Client: The target is an NADPH-dependent oxidoreductase from a Planctomycetota bacterium: MLVVISGTNRPQSNSSRVARLCQRRLEALGQEVEVLDLVDLPVELYRPESYAEKPASFAAWQGAIDRCAGVLTVVPEYNGSFPGALKYFVDMLAFPTSLVGMPCSFVGLSAGTWGALRAVEQLQGVYQYRQALVYPMRTFVPKVYEELSADDELQTEFVSKLLDEQLRGFCEFVQRNPRTKPGEDAGS

The starting binder is: GFFDDDDFDDLDLDDDEAREILIMVLQFFGNRMSYIDRRDFERKYDKAFDLLDDLKDDDDDDEKWEELDELIKELFDIYEDNGLFDDFVEKFR

Co-folded model of the target and the binder:
């Protein structure tokens, strides 16, 4: 089972549209996929005391990360970087084990011309600090308002084919790099 | 395959083709970074899109088309590994 994160808490986001596109393509490859859309992140999580005492409503989010075999993160560009809600979500995941050995990959998107290249690089650094295992192929979707069709498909054939290659390669990467999930006996 | 400058003289790009080429160059750069050329790549990429936007409104400006063509050639040359960029593009045609 794979997780796809829609990396903004903004409602009706292009990130959610791209995350669902990735879900459809991964499911066509035979994967079970759970989408975590940060628009649904519990409001209680944002309180100052929530790090020390996680709200019960966050347990399903932690559980999805704990159970999954790999994570694809869909990353929009906000202020030359990734959204603050996405950093906060990662900060609130149980330390240190939540992302240790986690196979991960990224899809960037932007209204501008860069497709979130800088945001993806910065978020990759965050995941690497948490000891995630980064799959190197990424797809960048610039001018996303123009690029997504009414059916939430990529209109530039080259970009669409690149996404297919990324997702197929990511599935193989996950299979070849099984993680030790939190709560499993890694030493024995 | 290194680009020969003559190859670009024969492309006769319209604005949709130039846009698609720049998006291909973005994918290639984003997956095959060069630490030495990063600032130079970013400057040229941004300028190329600025020129393309201008040319959509005034597409007979020969000086701007020439400048855009030169920037596209320079962006291809950033990855001088023979055939690497061509192999990437061929895979996704």
């Amino acid at each position: 089972m794979l997780v796809v994160i829609s990396g903004t808490n903004r409602p009706q986001s292009n990130s959610s549209r791209v995350a669902r596109l990735c879900q459809r393509r991964l499911e066509a490859l035979g994967q079970e996929v759970e989408v975590l859309d940060l628009v649904d992140l519990p409001v209680e999580l944002y309180r100052p005391e929530s790090y020390a005492e996680k709200p019960a409503s966050f347990a399903a989010w932690q559980g999805a990360i704990d159970r999954c075999a790999g994570v694809l993160t869909v990353v929009p560009e906000y202020n030359g970087s990734f959204p603050g809600a996405l950093k906060y979500f990662v900060d609130m995941l149980a330390f240190p084990t939540s992302l240790v050995g986690m196979p991960c990959s990224f899809v960037g998107l932007s209204a501008g011309t860069w497709g979130a290249l800088r945001a993806v690089e910065q978020l990759q650094g965050v995941y690497q600090y948490r000891q995630a295992l980064v799959y190197p192929m990424r797809t960048f979707v610039p001018k996303v308002y123009e690029e997504l069709s009414a059916d939430d498909e990529l209109q530039t054939e080259f970009v669409s084919k690149l996404l297919d290659e990324q997702l197929r390669g990511f599935c193989e990467f996950v299979q070849r790099n099984p993680r030790t999930k939190p709560g499993e006996d890694a030493g024995s | 395959g290194f680009f020969d400058d003559d190859d670009f003289d024969d492309l006769d790009l319209d604005d949709d083709e130039a846009r698609e080429i720049l998006i291909m160059v973005l994918q290639f750069f984003g997956n095959r970074m060069s630490y030495i050329d990063r600032r130079d790549f970013e400057r040229k990429y941004d300028k190329a899109f600025d020129l393309l936007d201008d040319l959509k409104d005034d597409d007979d400006d020969d000086e701007k088309w020439e400048e855009l063509d030169e920037l596209i050639k320079e962006l291809f040359d950033i990855y001088e590994d023979n055939g690497l960029f061509d192999d990437f593009v061929e895979k996704f045609r």

Consultant: Every structure and outcome here is computed; none comes from a binding measurement.

Client: Would mutating binder lysine 47 to glutamate be a step backward? Lys47, in helix 2, has no steady target contact.

Consultant: No, the prediction is more like standing still. Glu47 makes no lasting contact either, which probably explains why reversing the charge matters little. The starting binder remains the parent.

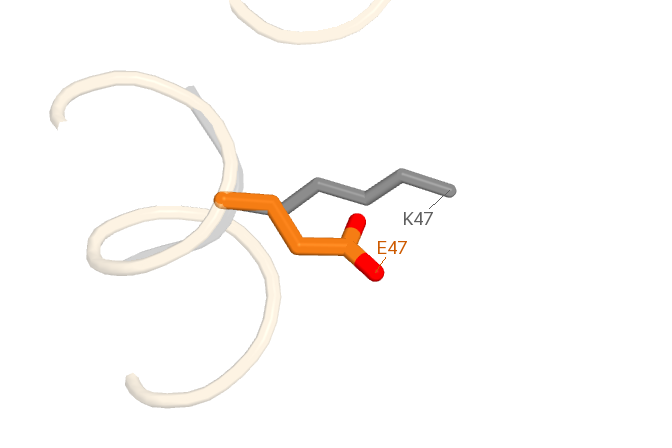
Lysine 47 to glutamate, with no target residue near enough to draw; close-ups show old side chains gray, new ones orange and target residues blue. The close-ups each come from a single predicted structure, whose polar contacts are dashed; the text follows the consensus of the predictions, so the two can differ.

Client: Is a candidate with methionine 33 to arginine, glutamate 42 to histidine, aspartate 46 to glutamate and phenylalanine 49 to methionine a gain or a loss? On the target, Met33 touches Glu121, Glu42 pairs with Arg118, Asp46 hydrogen-bonds to Trp114, and Phe49 meets Thr113 and Lys143.

Consultant: Seemingly a loss, with no reliable binding arrangement predicted. Giving up the Glu42 salt bridge could contribute, but the four mutations cannot be separated.

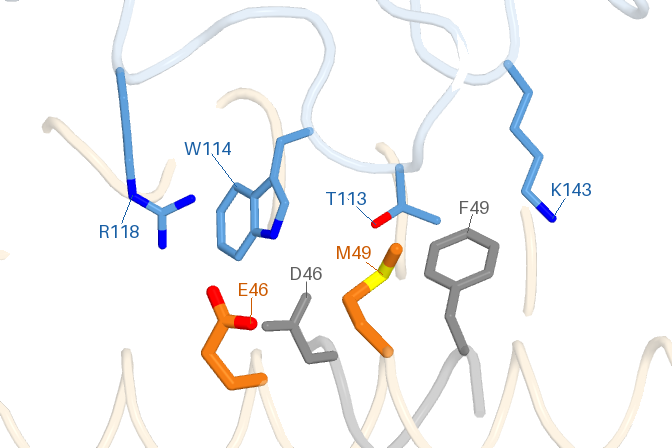
Phenylalanine 49 to methionine and aspartate 46 to glutamate, overlaid on the parent's pose beside target Thr113, Trp114, Arg118 and Lys143.

Client: Would tyrosine 45 to tryptophan hurt how the binder sticks? Tyr45, in helix 2, rests against target Thr113 and Trp114 and hydrogen-bonds to the Thr113 backbone.

Consultant: Yes, it's predicted to hurt, and the binder's placement becomes uncertain. Tryptophan is bulkier and lacks the hydroxyl, so it probably cannot reproduce tyrosine's fit and hydrogen bond.

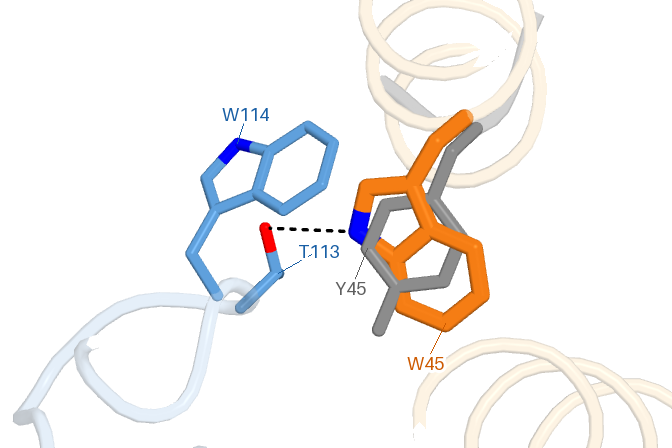
Tyrosine 45 to tryptophan, beside target Thr113 and Trp114.

Client: Would glycine 30 to arginine, aspartate 46 to leucine and arginine 93 to tyrosine set us back? Gly30's backbone hydrogen-bonds to target Arg138, Asp46 bonds to target Trp114, and Arg93 grazes target Lys161.

Consultant: Yes, predicted binding worsens, with no convincing docked position. Arginine may crowd a close backbone approach, and leucine's side chain cannot hydrogen-bond, though neither effect is isolated.

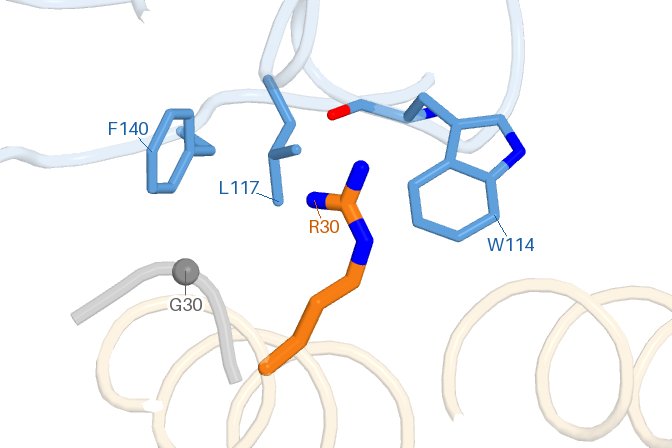
Glycine 30 to arginine, overlaid on the parent's pose near target Trp114, Leu117 and Phe140.

Client: How do you judge asparagine 31 to threonine with arginine 38 to glycine? Asn31 hydrogen-bonds to the target's Arg138 backbone; Arg38 pairs with target Glu121 but lies near the like-charged Arg118.

Consultant: A predicted loss, leaving the binding arrangement unsettled. Shorter, branched threonine may miss the backbone bond, while glycine removes a salt bridge and may loosen its loop.

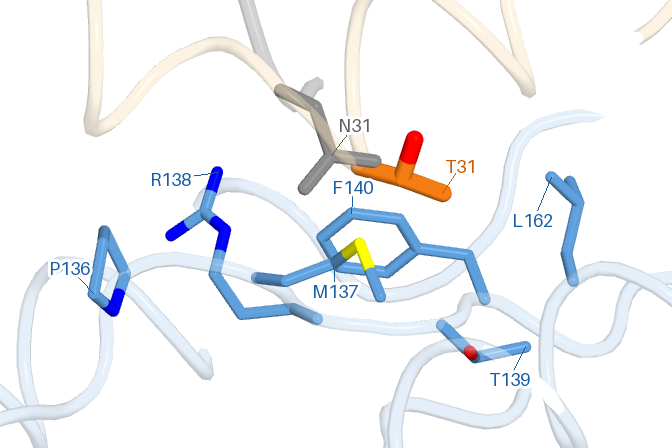
Asparagine 31 to threonine, near target Met137, Arg138 and Phe140.

Client: Would leucine 26 to glutamate, phenylalanine 49 to lysine, lysine 91 to glutamine and phenylalanine 92 to methionine hurt? On the target, Leu26 nestles against Trp114, Phe140 and Pro142; Phe49 meets Thr113 and Lys143; Lys91 pairs with Glu165; and Phe92's contacts include Phe158 and Leu162.

Consultant: Yes, they're expected to hurt, and no dependable complex emerges. A charge among hydrophobic rings is one plausible cause; another is placing lysine beside target Lys143.

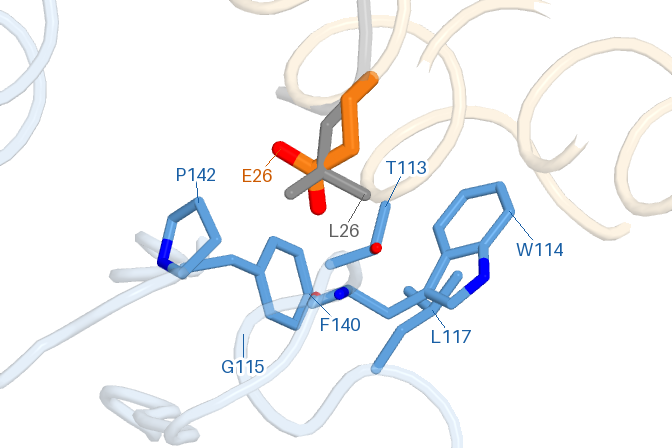
Leucine 26 to glutamate, near target Trp114, Phe140 and Pro142.

Client: Would leucine 26 to serine with glutamine 27 to valine be a step backward? Leu26 fills that hydrophobic patch; its helix 1 neighbor Gln27 hydrogen-bonds to the target's Phe140 backbone and touches Phe158 and Leu162.

Consultant: Yes, modelled binding worsens, and where the binder sits is unclear. Serine probably underfills the patch, and valine has no amide for the hydrogen bond. Either could be responsible.

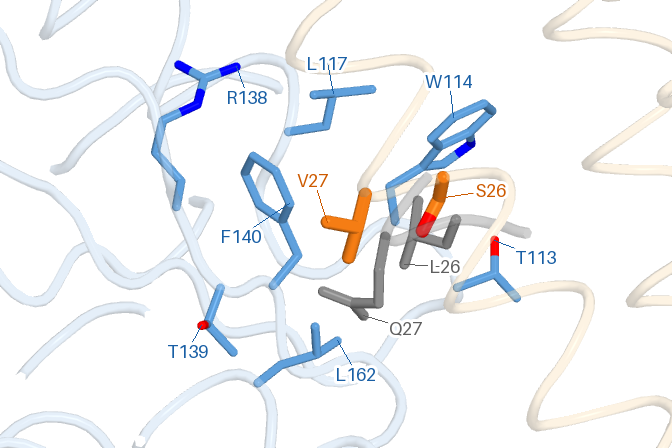
Glutamine 27 to valine and leucine 26 to serine, near target Trp114, Phe140 and Leu162.

Client: Is phenylalanine 49 to tryptophan a gain or a loss, in your view? Phe49, in helix 2, lies against target Thr113 and Lys143.

Consultant: A gain, by the prediction, and this candidate becomes the parent. Trp49 keeps both partners. Its broader ring probably covers more of the threonine and of the lysine's hydrocarbon stem.

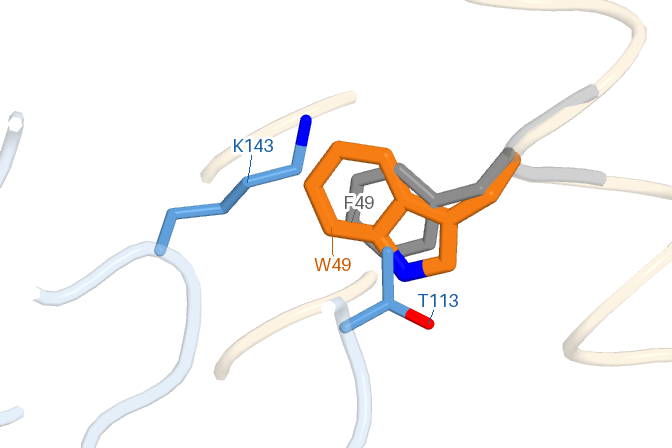
Phenylalanine 49 to tryptophan, beside target Thr113 and Lys143.

Client: Would arginine 19 to glutamine, phenylalanine 41 to tyrosine and glutamate 42 to phenylalanine hurt? Arg19 pairs with target Glu146, Phe41 and Glu42 touch target Trp114, and Glu42 pairs with target Arg118.

Consultant: Yes, weaker binding is predicted. Phe42 still touches Trp114, but Gln19 and Tyr41 hold no steady contacts. A new contact between binder Leu26 and target Leu117 apparently cannot offset the lost salt bridges and ring packing.

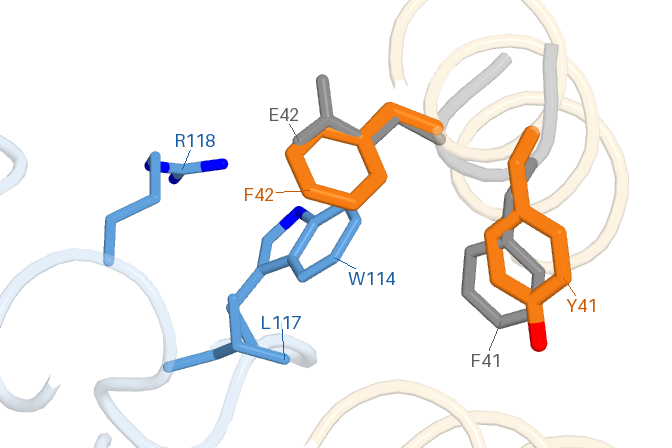
Glutamate 42 to phenylalanine and phenylalanine 41 to tyrosine, near target Trp114, Leu117 and Arg118.

Client: Would glutamate 20 to glutamine with aspartate 46 to tyrosine set the binder back? Glu20 just brushes target Thr156, while Asp46 touches and hydrogen-bonds to target Trp114.

Consultant: Yes, predicted binding worsens. Gln20 still brushes Thr156, but Tyr46 only skims Thr113 and Trp114, and binder Phe29 also loses Trp114. The missing hydrogen bond is the likelier cause.

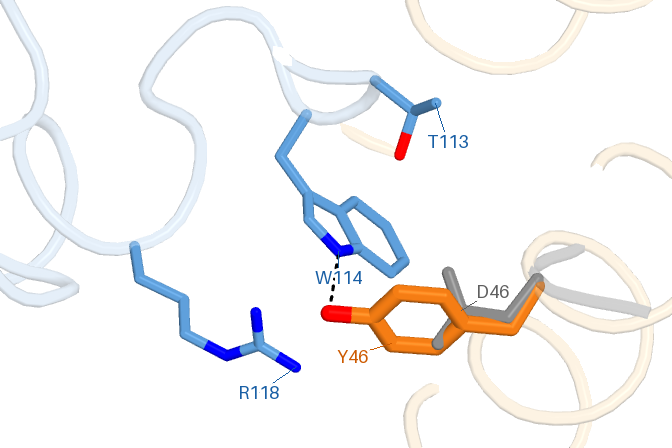
Aspartate 46 to tyrosine, near target Thr113, Trp114 and Arg118.

Client: Gain or loss for glutamate 20 to aspartate with glutamine 27 to asparagine? Glu20 brushes target Thr156, and Gln27 engages target Phe140, Phe158 and Leu162.

Consultant: Seemingly a gain in predicted binding, so both carry forward. Asn27 keeps the Phe140 backbone bond but leaves Phe158, which Asp20 now touches. Binder Arg19 trades target Glu146 for a hydrogen bond to Thr156, and binder Asn31 adds a bond to target Arg138. Shorter side chains may let helix 1 seat better, though neither mutation alone can be credited.

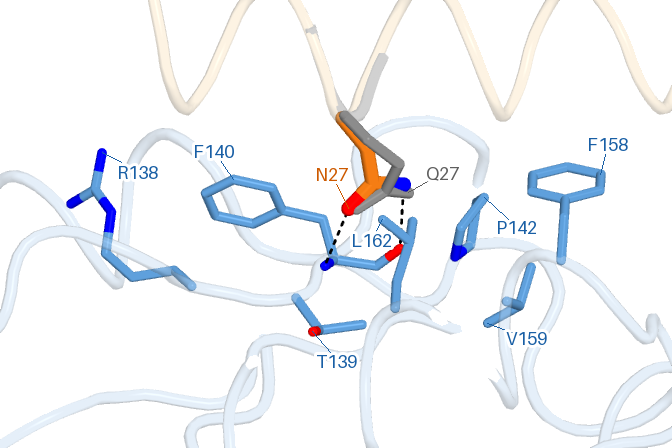
Glutamine 27 to asparagine, near target Phe140, Phe158 and Leu162.

Client: Would aspartate 37 to glutamine with arginine 38 to glutamine hurt? In this binder loop, Asp37 has no steady target contact, while Arg38 pairs with target Glu121 near Arg118.

Consultant: Yes, it's predicted to hurt badly. Gln37 remains out of contact, Gln38 only grazes target Leu117 and Glu121, and binder Asp20 and Ile23 lose target Phe158. Changing the loop may shift helix 1.

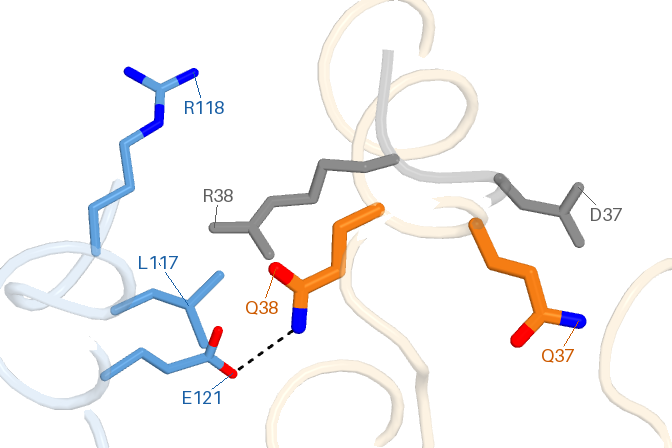
Arginine 38 to glutamine and aspartate 37 to glutamine, near target Leu117, Arg118 and Glu121.

Client: Would arginine 38 to glutamine, lysine 44 to tyrosine and glutamate 80 to aspartate be a step backward? Only Arg38 engages the target, at Glu121 and near Arg118.

Consultant: No, a predicted step forward, giving a new parent. None of the new residues holds a target contact, so the cause is unclear; relieving repulsion from Arg118 may help. The Glu121 salt bridge appears dispensable, which casts suspicion on the previous candidate's Asp37 mutation or its pairing with Gln38.

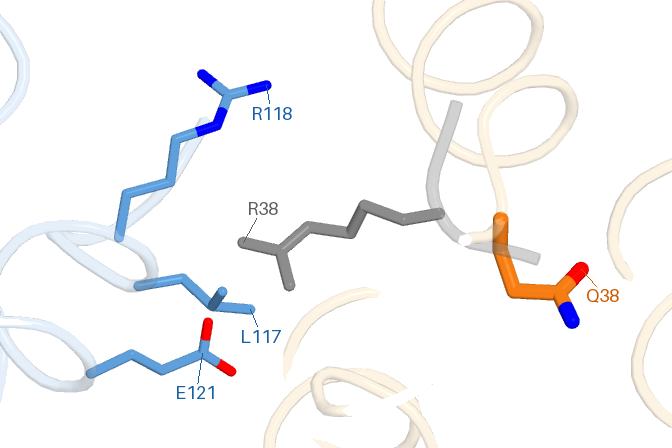
Arginine 38 to glutamine, near target Leu117, Arg118 and Glu121.

Client: How do you judge phenylalanine 29 to methionine, tryptophan 65 to alanine, leucine 75 to isoleucine and tyrosine 79 to isoleucine? Phe29 now only grazes target Leu117; the others, in helix 3, have no steady target contact.

Consultant: A predicted gain, and all four join the parent. None forms a lasting target contact, and binder Ser34 loses a hydrogen bond to target Glu121. Contacts don't explain this; the binder's internal packing might.

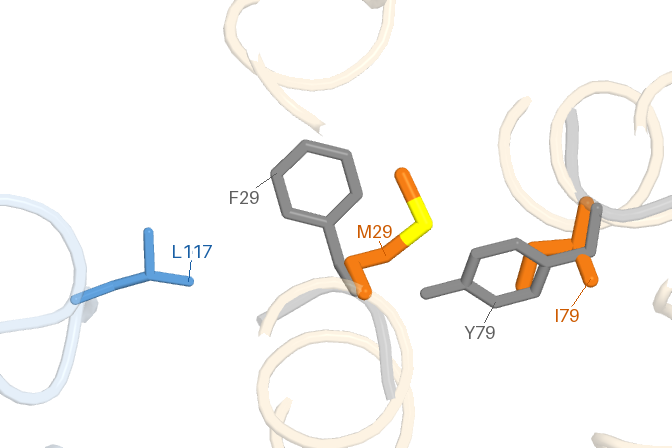
Phenylalanine 29 to methionine and tyrosine 79 to isoleucine, with target Leu117.

Client: Would leucine 26 to phenylalanine with asparagine 31 to lysine hurt? Leu26 sits against target Trp114, Phe140 and Pro142, and Asn31 hydrogen-bonds to target Arg138.

Consultant: Yes, a large loss is predicted, with no trustworthy placement. Phenylalanine may overfill the patch, while lysine replaces a bonding amide with a positive charge beside an arginine.

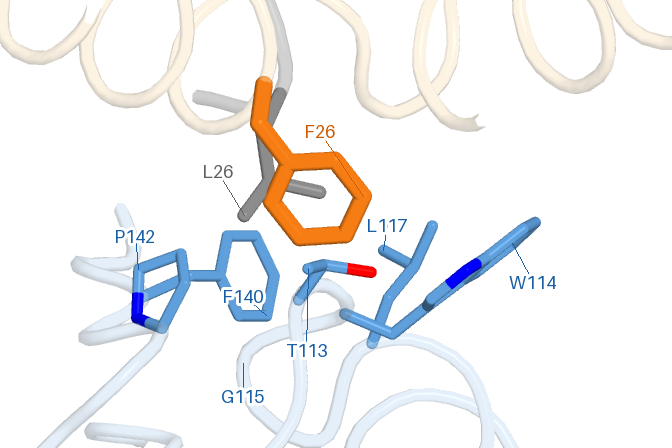
Leucine 26 to phenylalanine, near target Trp114, Phe140 and Pro142.

Client: Would aspartate 12 to asparagine be a step backward? Asp12 sits in a binder loop without steady target contact.

Consultant: No, predicted binding holds about level. Asn12 also stays clear of the target, so the charge probably matters little. The parent is unchanged.

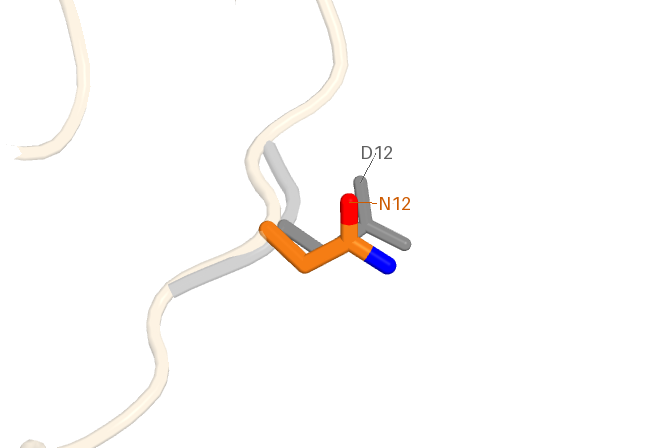
Aspartate 12 to asparagine, with no target residue near enough to draw.

Client: Which design comes out best overall?

Consultant: The current parent, predicted to bind far better than the start, with a confidently modelled interface: GFFDDDDFDDLDLDDDEARDILIMVLNFMGNRMSYIDQRDFERYYDKAWDLLDDLKDDDDDDEKAEELDELIKEIFDIIDDNGLFDDFVEKFR

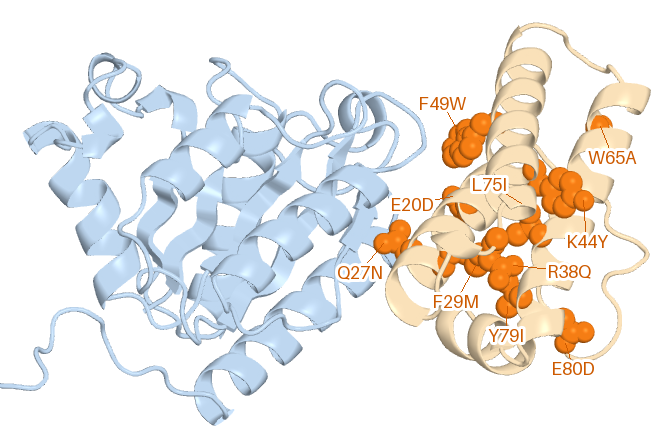
The final complex, target pale blue and binder pale orange, with side chains that differ from the start as orange spheres.

Client: What does this target want from a binder?

Consultant: In helix 1, the predictions favor a medium hydrophobic side chain, Leu26, against target Trp114, Phe140 and Pro142. They favor tiny Gly30 and the short amides Asn27 and Asn31 for hydrogen bonds to target Arg138 and Phe140. Binder Asp20, Ile23, Met24 and Phe92 cover target Phe158.

In helix 2, they favor Phe41, Tyr45 and hydrogen-bonding Asp46 around target Trp114, with the broad ring of Trp49 against target Thr113 and Lys143. Complementary charges complete the modelled interface: binder Arg19, Glu42, Asp53 and Lys91 pair with target Glu147, Arg118, Lys143 and Glu165, respectively.

They disfavor tryptophan at binder position 45. More tentatively, since these mutations come in groups, they argue against polar or bulkier residues at 26, bulk at 30, losing the amides at 27 and 31, and replacing Asp37, Glu42 or Asp46.